User: The target is a SnoaL-like domain-containing protein from Cytophagales, possibly just one domain of it.

Target sequence: MDSYQAKKLVTDYIEAYNRFDVAGMMAPLHDEVTFRNVAGGEVSLTTHGKAEFQAQAEQAKQYFSQREQRVTDWQIADNRVEVLIDYSAVAAMDFPNGLKTGDTLQLQGKSVFQFADGKIIAIDDIS

The starting design, an 85-residue minibinder: SKEEALATIIRQLEKRLKKIKDPEERAELEKIIAEAKKMKAEKAFAYLREAVKELRANPKFPKSLAAHLNNLLIMSSEKALVREN

Folding the sequences together gives this model.
């Protein structure tokens, strides 16, 4: 897969995320996609396949009234794209960690994408 | 505190419970909430983590139920509140 196609798949995924568009997020995904959330060096969440990804993504739409992943840097290699992310969001509920409805969240993170069969097959969100 | 995080998790699950129409899903979530309330916070978190695994393994329950509970558990950790897709 060439770098232009890889970047387009990642861009399509991130833009769909920012629109709360789960179908758009799934469009560039391989049927066997894995998703992992890594926080503080630990994998806190893993999904396997589109059905689990969809259920997680639909649930996650309810936590924020606004959300944005803004790419600040790209590193593109053979079958691998890394992006640095400035993340911002507004809470739509009270969170167990003490974040309250209406509070803003800002953080920096990284996402790693891997590809197979012209699709995204692995996503690691790292913070 | 862990007690405050648990209380918030339980309140969010109770809000979901009010919206559930399927009687088997409602009964299972009622059981999970009731058991968690009987426990001290550390044991309640361990119980809830196991409940996520059991919910994911059982096809009669929607995947969104396990996802919701798991997300609340992740959101209780200072290490773990990130995008979560």
């Amino acid at each position: 897969m060439d770098s232009y196609q890889a970047k387009k798949l990642v861009t399509d995924y991130i833009e769909a995320y920012n629109r709360f568009d789960v179908a758009g997020m799934m469009a560039p995904l391989h049927d066997e996609v894995t998703f992992r959330n890594v926080a503080g060096g630990e994998v806190s969440l893993t999904t396997h396949g589109k059905a689990e990804f969809q259920a997680q993504a639909e649930q996650a739409k309810q936590y924020f009234s606004q959300r944005e992943q803004r790419v600040t840097d790209w590193q593109i290699a053979d079958n691998r794209v890394e992006v640095l992310i400035d993340y911002s969001a507004v809470a739509a509920m009270d969170f167990p960690n003490g974040l309250k409805t209406g509070d803003t969240l800002q953080l920096q993170g990284k996402s790693v994408f891997q590809f197979a069969d012209g699709k995204i097959i692995a996503i690691d969100d790292i913070s | 505190s862990k007690e405050e995080a648990l209380a918030t998790i339980i309140r969010q699950l109770e809000k979901r419970l009010k919206k559930i129409k399927d009687p088997e899903e409602r009964a299972e979530l009622e059981k999970i909430i009731a058991e968690a309330k009987k426990m001290k916070a550390e044991k309640a978190f361990a119980y809830l983590r196991e409940a996520v695994k059991e919910l994911r393994a059982n096809p009669k329950f929607p995947k969104s139920l396990a996802a919701h509970l798991n997300n609340l558990l992740i959101m209780s950790s200072e290490k773990a509140l990130v995008r979560e897709n």

Where is the site?

Expert: It spans target helices, strands and loops, including the stretch from Met93 to Asn97. The starting design has no reliable pose there. All structures and outcomes here are computational, judged by prediction rather than by an assay.

User: Each mutant builds on the running best, initially the starting design. Would I9G in the binder's first helix, plus A67P in its fourth, beat it?

Expert: Neither old residue has known contacts. Probably not; it would fall short. No pose emerges, and both replacements tend to destabilize helices.

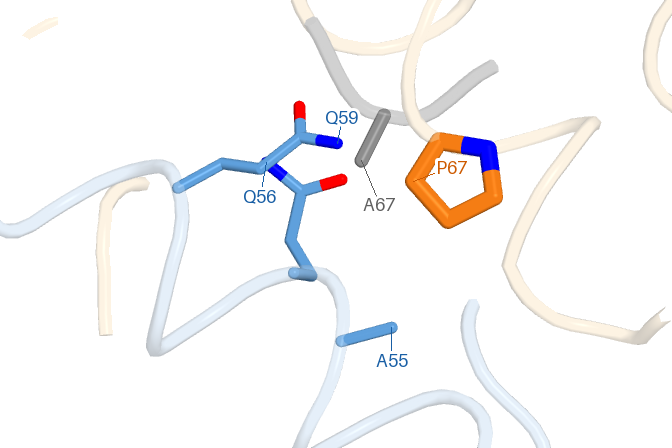
A67P near target Ala55, Gln56 and Gln59, with the old side chain gray, the new orange and target residues blue. Dashes in these pictures mark polar contacts in a single prediction; the text counts only contacts that most of the models share.

User: How does I9P, with L81V in the binder's tail loop, affect binding strength?

Expert: Their original partners are unknown. Predicted strength decreases. Placement remains uncertain, though proline may disrupt the first helix.

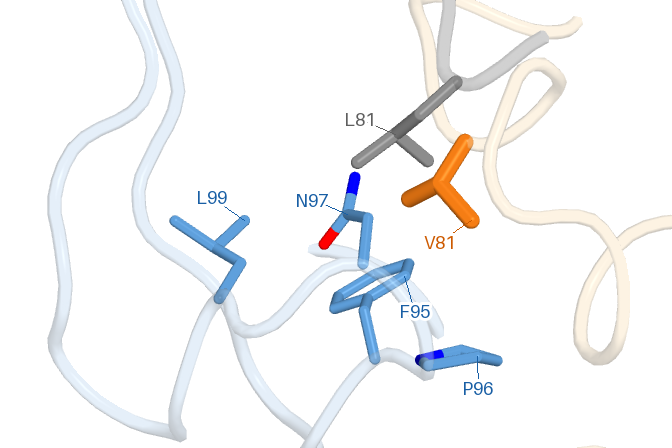
L81V near target Phe95, Pro96, Asn97 and Leu99.

User: Is binding preserved with I9W and the fourth-helix swap H68T?

Expert: Neither Ile9 nor His68 has an established partner. No, predicted binding is reduced. This mutant also lacks a trustworthy pose, so contacts cannot explain it.

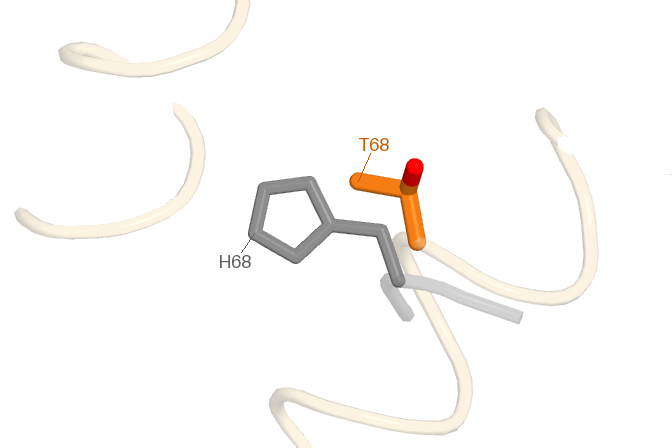
H68T, with the old binder overlaid on the new pose and no target residue close enough to draw.

User: Do Q12R and K63R, in the first and fourth helices, improve affinity?

Expert: The old contacts are undefined. No, modelled affinity is poorer. One swap adds positive charge and the other keeps it, but the cause is unclear.

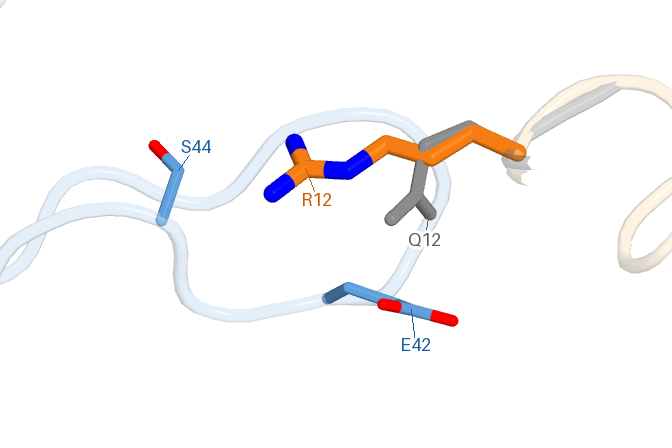
Q12R near target Glu42 and Ser44, with the old binder overlaid on the new pose.

User: Could Q12G with I74Y, in those same helices, cost some grip?

Expert: Neither residue is reliably placed beforehand. Yes, the predicted grip loosens. Docking stays unresolved; glycine might weaken its helix, or tyrosine prove too bulky.

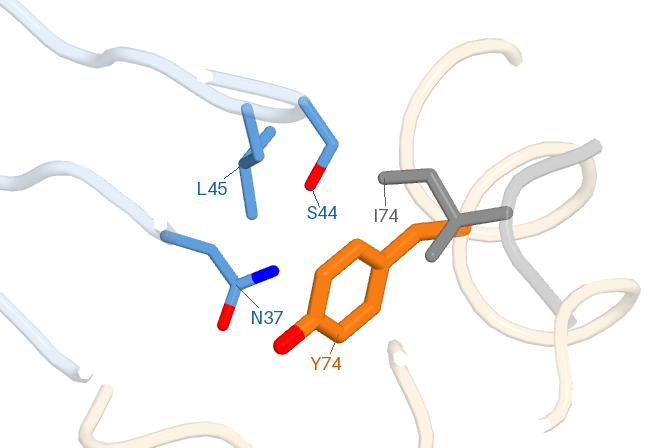
I74Y near target Asn37, Ser44 and Leu45.

User: Would S76D, in the fourth helix, beat the running best?

Expert: Ser76 has no known partner. Probably not; they'd be about even. The added negative charge brings no clear pose.

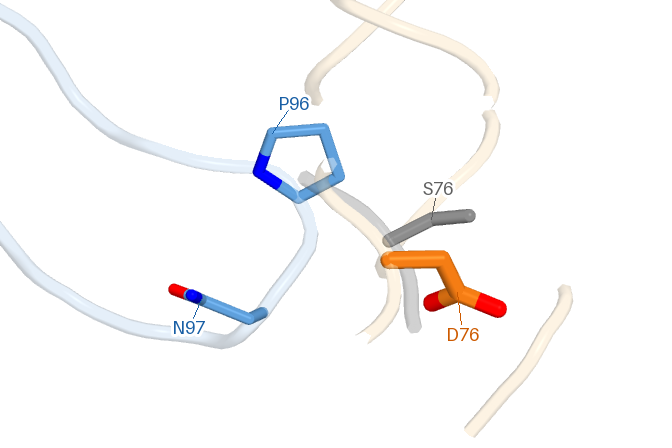
S76D near target Pro96 and Asn97.

User: What do the helix swaps R16L and N70V do?

Expert: Neither polar residue has defined contacts. Computed binding strength is essentially unaffected. These hydrophobic replacements leave the binder's position unsettled.

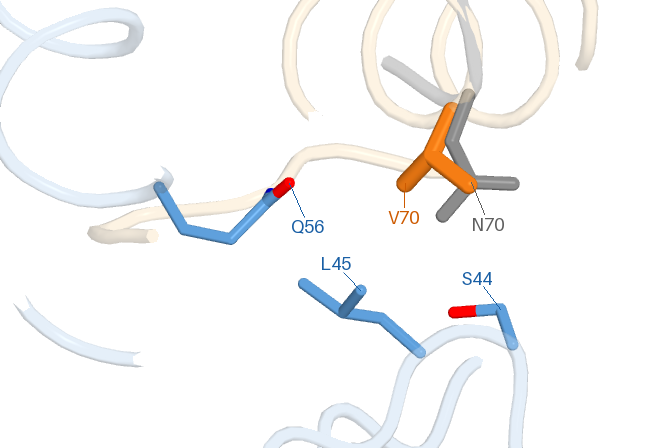
N70V near target Ser44, Leu45 and Gln56.

User: Does binding survive A67K with R83N in the tail?

Expert: What Ala67 and Arg83 touch is uncertain. Binding is predicted to decline. Positive charge moves from tail to helix, but without a credible pose neither swap can be blamed.

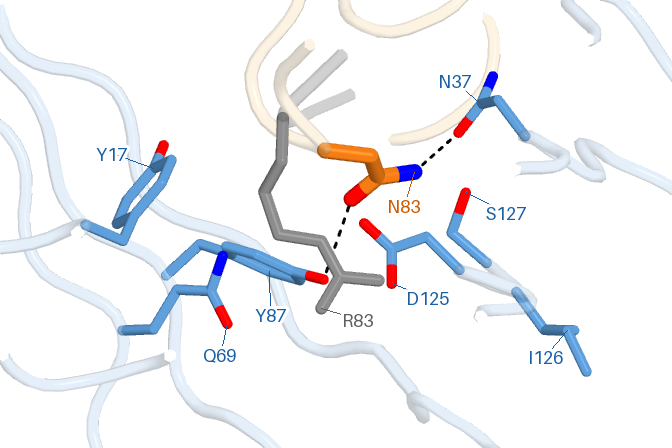
R83N near target Tyr17, Gln69, Tyr87 and Asp125.

User: Does M75V, in the fourth helix, give better affinity?

Expert: Met75 has no dependable contacts to compare. No, expected affinity is poorer. The pose stays doubtful, though valine's shorter reach and lower helix preference could matter.

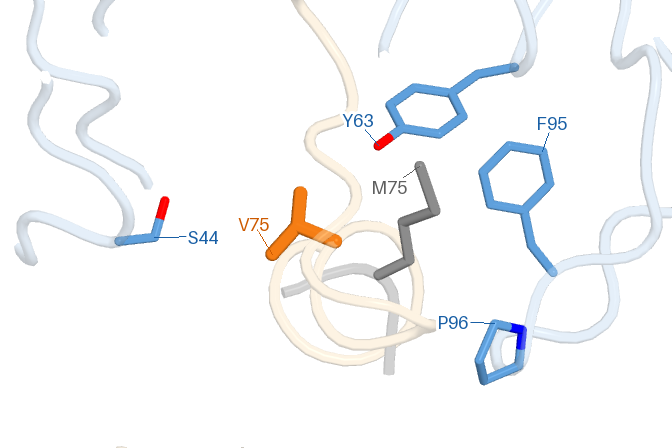
M75V near target Ser44, Tyr63, Phe95 and Pro96.

User: Could L72K, in that helix, loosen the grip?

Expert: Leu72's partners are undetermined. Yes, the modelled grip loosens. No firm pose appears; perhaps charge is unwelcome at this hydrophobic position.

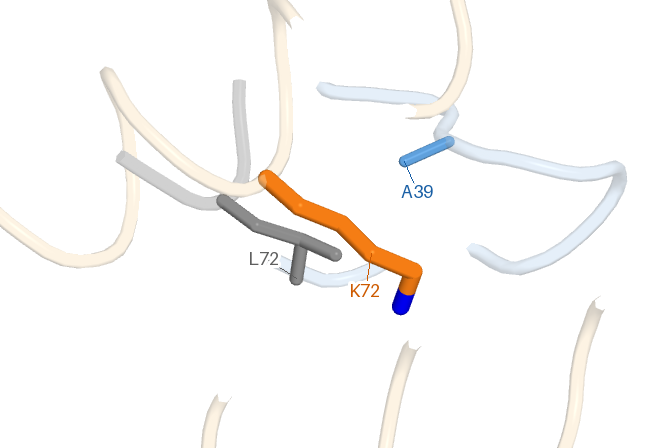
L72K near target Ala39, with the old binder overlaid on the new pose.

User: Would I74V plus V82A in the tail come out ahead?

Expert: Neither has an assignable contact. Probably not; the mutant would fall behind. Both swaps trim hydrophobic surface, but no convincing complex shows whether that is why.

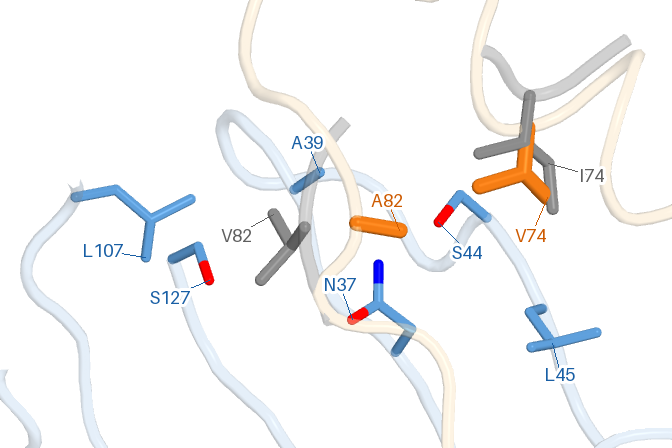
I74V and V82A near target Asn37, Ser44, Leu45 and Leu107.

User: What is the impact of A67I with E84F in the tail?

Expert: Ala67 and Glu84 have no established contacts. Predicted binding strength increases greatly, and both swaps enter the running best. A confident pose appears: binder Ile67 rests against target Ala55, Gln56 and Gln59. Binder Phe84 packs against target Ala60 and Tyr63, while its backbone hydrogen-bonds to target Tyr17. The larger nonpolar side chains plausibly anchor helix and tail together, though their contributions cannot be separated.

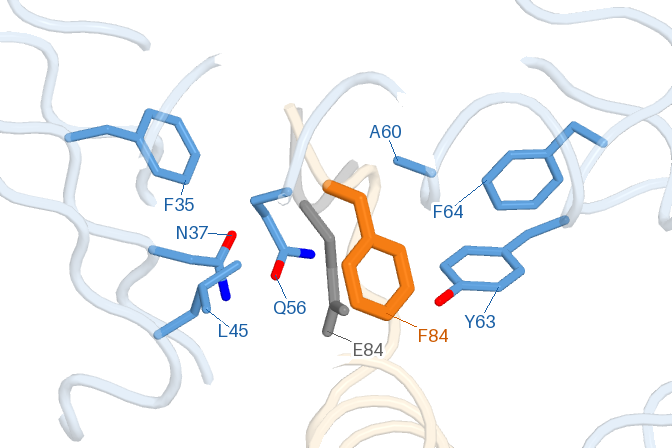
E84F near target Phe35, Ala60, Tyr63 and Phe64.

User: Is binding preserved with I9D and F84H?

Expert: Binder Ile9 lies against target Pro96, and Phe84 holds the contacts just described. No, predicted binding is sharply reduced. The reliable pose vanishes. Both swaps put polar groups at packing positions, so either could be responsible.

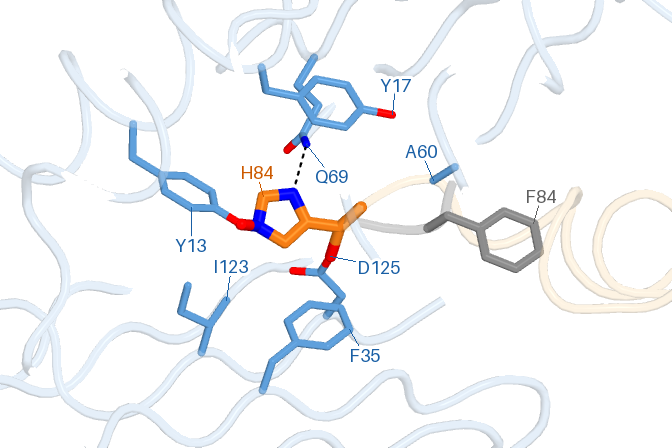
F84H near target Tyr13, Tyr17, Phe35 and Ala60.

User: Do I67A and R83F improve affinity?

Expert: Binder Ile67 sits on the target helix around Gln56. Binder Arg83 forms a salt bridge with target Asp125, packs against Tyr87, and hydrogen-bonds to Gln69, Ser111 and the backbones of Lys110 and Ile126. No, computed affinity is far poorer.

Ala67 only grazes the helix. Phe83 keeps the backbone bond to target Tyr17 but packs against target Asn37 and Leu45, abandoning the polar network. Binder Ser64 also loses a backbone bond to target Gln59. New packing by binder His68 and Val82 apparently cannot compensate.

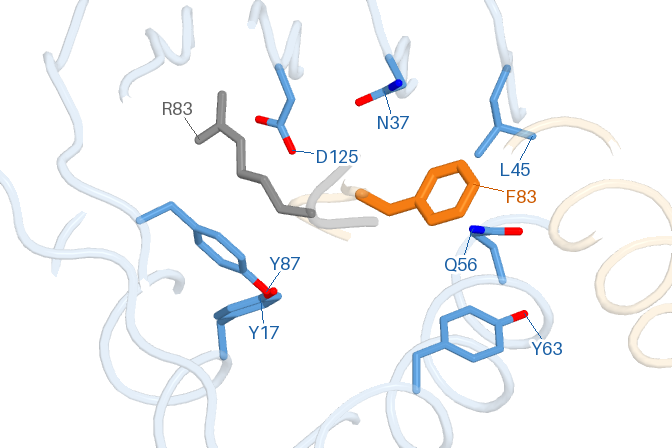
R83F near target Tyr17, Asn37, Leu45, Tyr87 and Asp125.

User: Could Q12L with S64L, in the fourth helix, cost some grip?

Expert: Binder Gln12 touches target Met93 and hydrogen-bonds to Asp94's backbone; binder Ser64 has that bond to Gln59. No, the predicted grip tightens, and this becomes the running best. Leu12 keeps the Met93 contact, plausibly a good hydrophobic match, while Leu64 merely brushes target Ala55 and Gln59. Both old bonds go, but binder Arg16 gains one to target Gln59, and binder His68 one to target Tyr63.

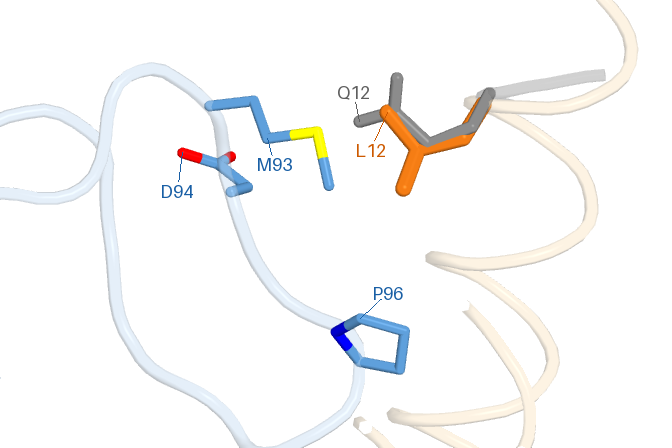
Q12L near target Met93, Asp94 and Pro96.

User: Would L12F with V82S beat that?

Expert: Binder Leu12 leans on target Met93; binder Val82 skims target Asn37, Phe64, Leu105 and Leu107. Probably not; it would fall short. Ser82 hydrogen-bonds to Asn37, but Phe12 finds no lasting partner, and binder Thr8 and Arg11 both lose target Asp94. The bulky ring may displace the first helix, outweighing contacts gained elsewhere, though Ser82 could share the blame.

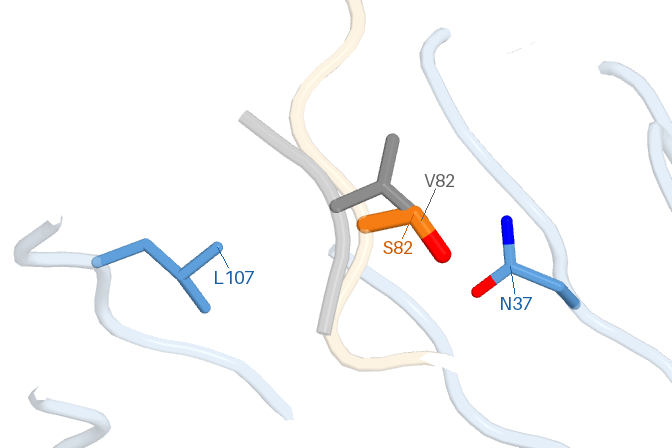
V82S near target Asn37 and Leu107.

User: What does the reversion L64S do to binding strength?

Expert: Binder Leu64 makes only glancing contact with target Ala55 and Gln59. Predicted strength increases, so serine is kept. It just grazes Gln59, and binder Arg83 loses a backbone bond to target Tyr87, so contacts don't explain the gain. With this reversal, Q12L alone appears to account for the advance over the A67I, E84F mutant.

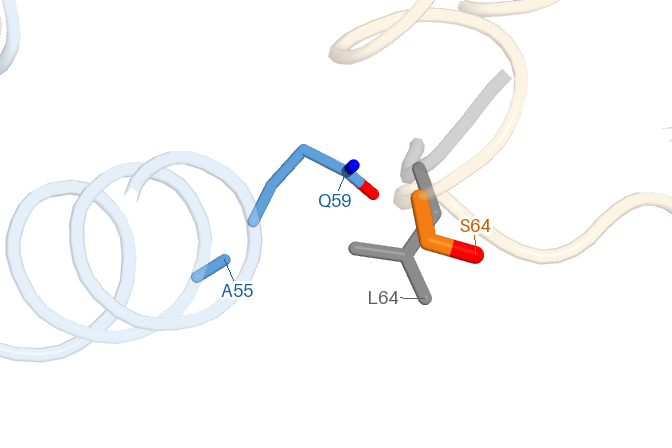
L64S near target Ala55 and Gln59.

User: Is binding preserved with R16N and the tail swap A80Q?

Expert: Binder Arg16 and Ala80 lightly touch target Gln59 and Asn97, respectively. No, modelled binding is reduced. Asn16 has no stable contact, while Gln80 meets target Ala39. Binder Leu12 and Ser76 gain target Pro96, but binder Thr8, Leu72 and Ile74 lose target Asp94, Pro96 and Ser44, respectively. That suggests a less favorable seating of the helices.

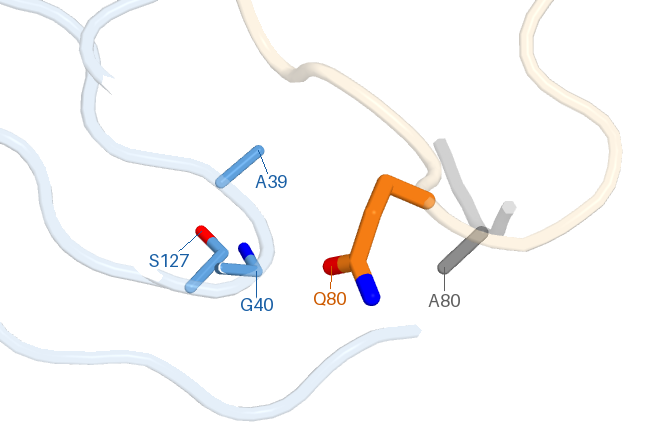
A80Q near target Ala39, Gly40 and Ser127.

User: Does R83Q give better affinity than the running best?

Expert: Binder Arg83 still pairs with target Asp125 amid its hydrogen bonds. No, predicted affinity is much poorer, and the pose becomes unreliable. This lone swap isolates the arginine's importance. Glutamine can hydrogen-bond but, like the asparagine and phenylalanine tried here, lacks the charge and reach that this spot seems to need.

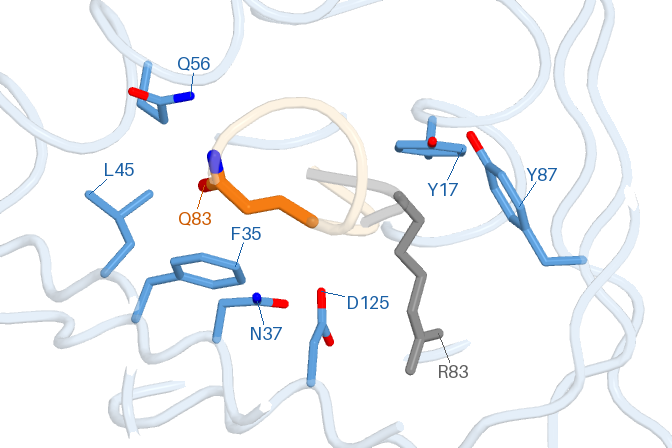
R83Q near target Tyr17, Tyr87 and Asp125.

User: Which design is best overall, and what does this target want?

Expert: The best carries Q12L, A67I and E84F, and is predicted to bind far better than the start.

Its sequence: SKEEALATIIRLLEKRLKKIKDPEERAELEKIIAEAKKMKAEKAFAYLREAVKELRANPKFPKSLAIHLNNLLIMSSEKALVRFN

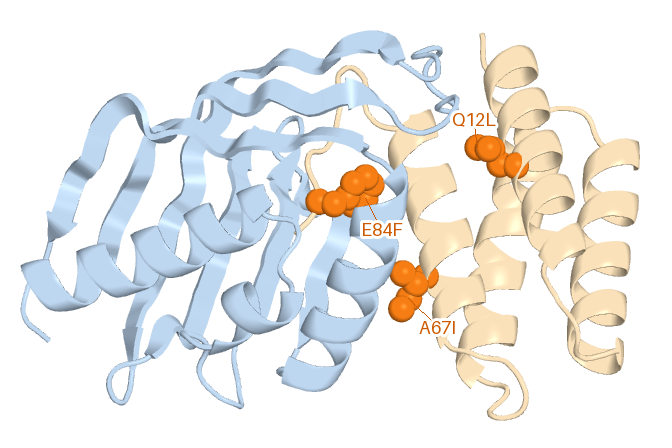
The whole final complex, with the target pale blue, the binder pale orange and side chains that differ from the start as orange spheres.

The predictions favor a tail with arginine at binder position 83, reaching target Asp125, Gln69 and Ser111. Beside it they favor a hydrophobic ring at 84, against target Ala60, Tyr63 and Phe64. Binder Asn85 adds packing on target Phe35 and Phe53, though it is untested.

In the fourth helix, they favor isoleucine at 67 against the target helix, with binder His68 and Asn71 hydrogen-bonding to target Tyr63. Binder Leu72 and Met75 offer nonpolar surface to target Pro96, and Ile74 to target Leu45. In the first helix, binder Ile9 and Leu12 meet target Pro96 and Met93, while binder Arg11 pairs with target Asp94.

The predictions argue against replacing binder Arg83, putting leucine at 64, charging 72 or shortening 75, the last two without a reliable pose. Paired swaps suggest, less firmly, avoiding helix breakers, polar side chains at 9 and 84, and a bulky ring at 12.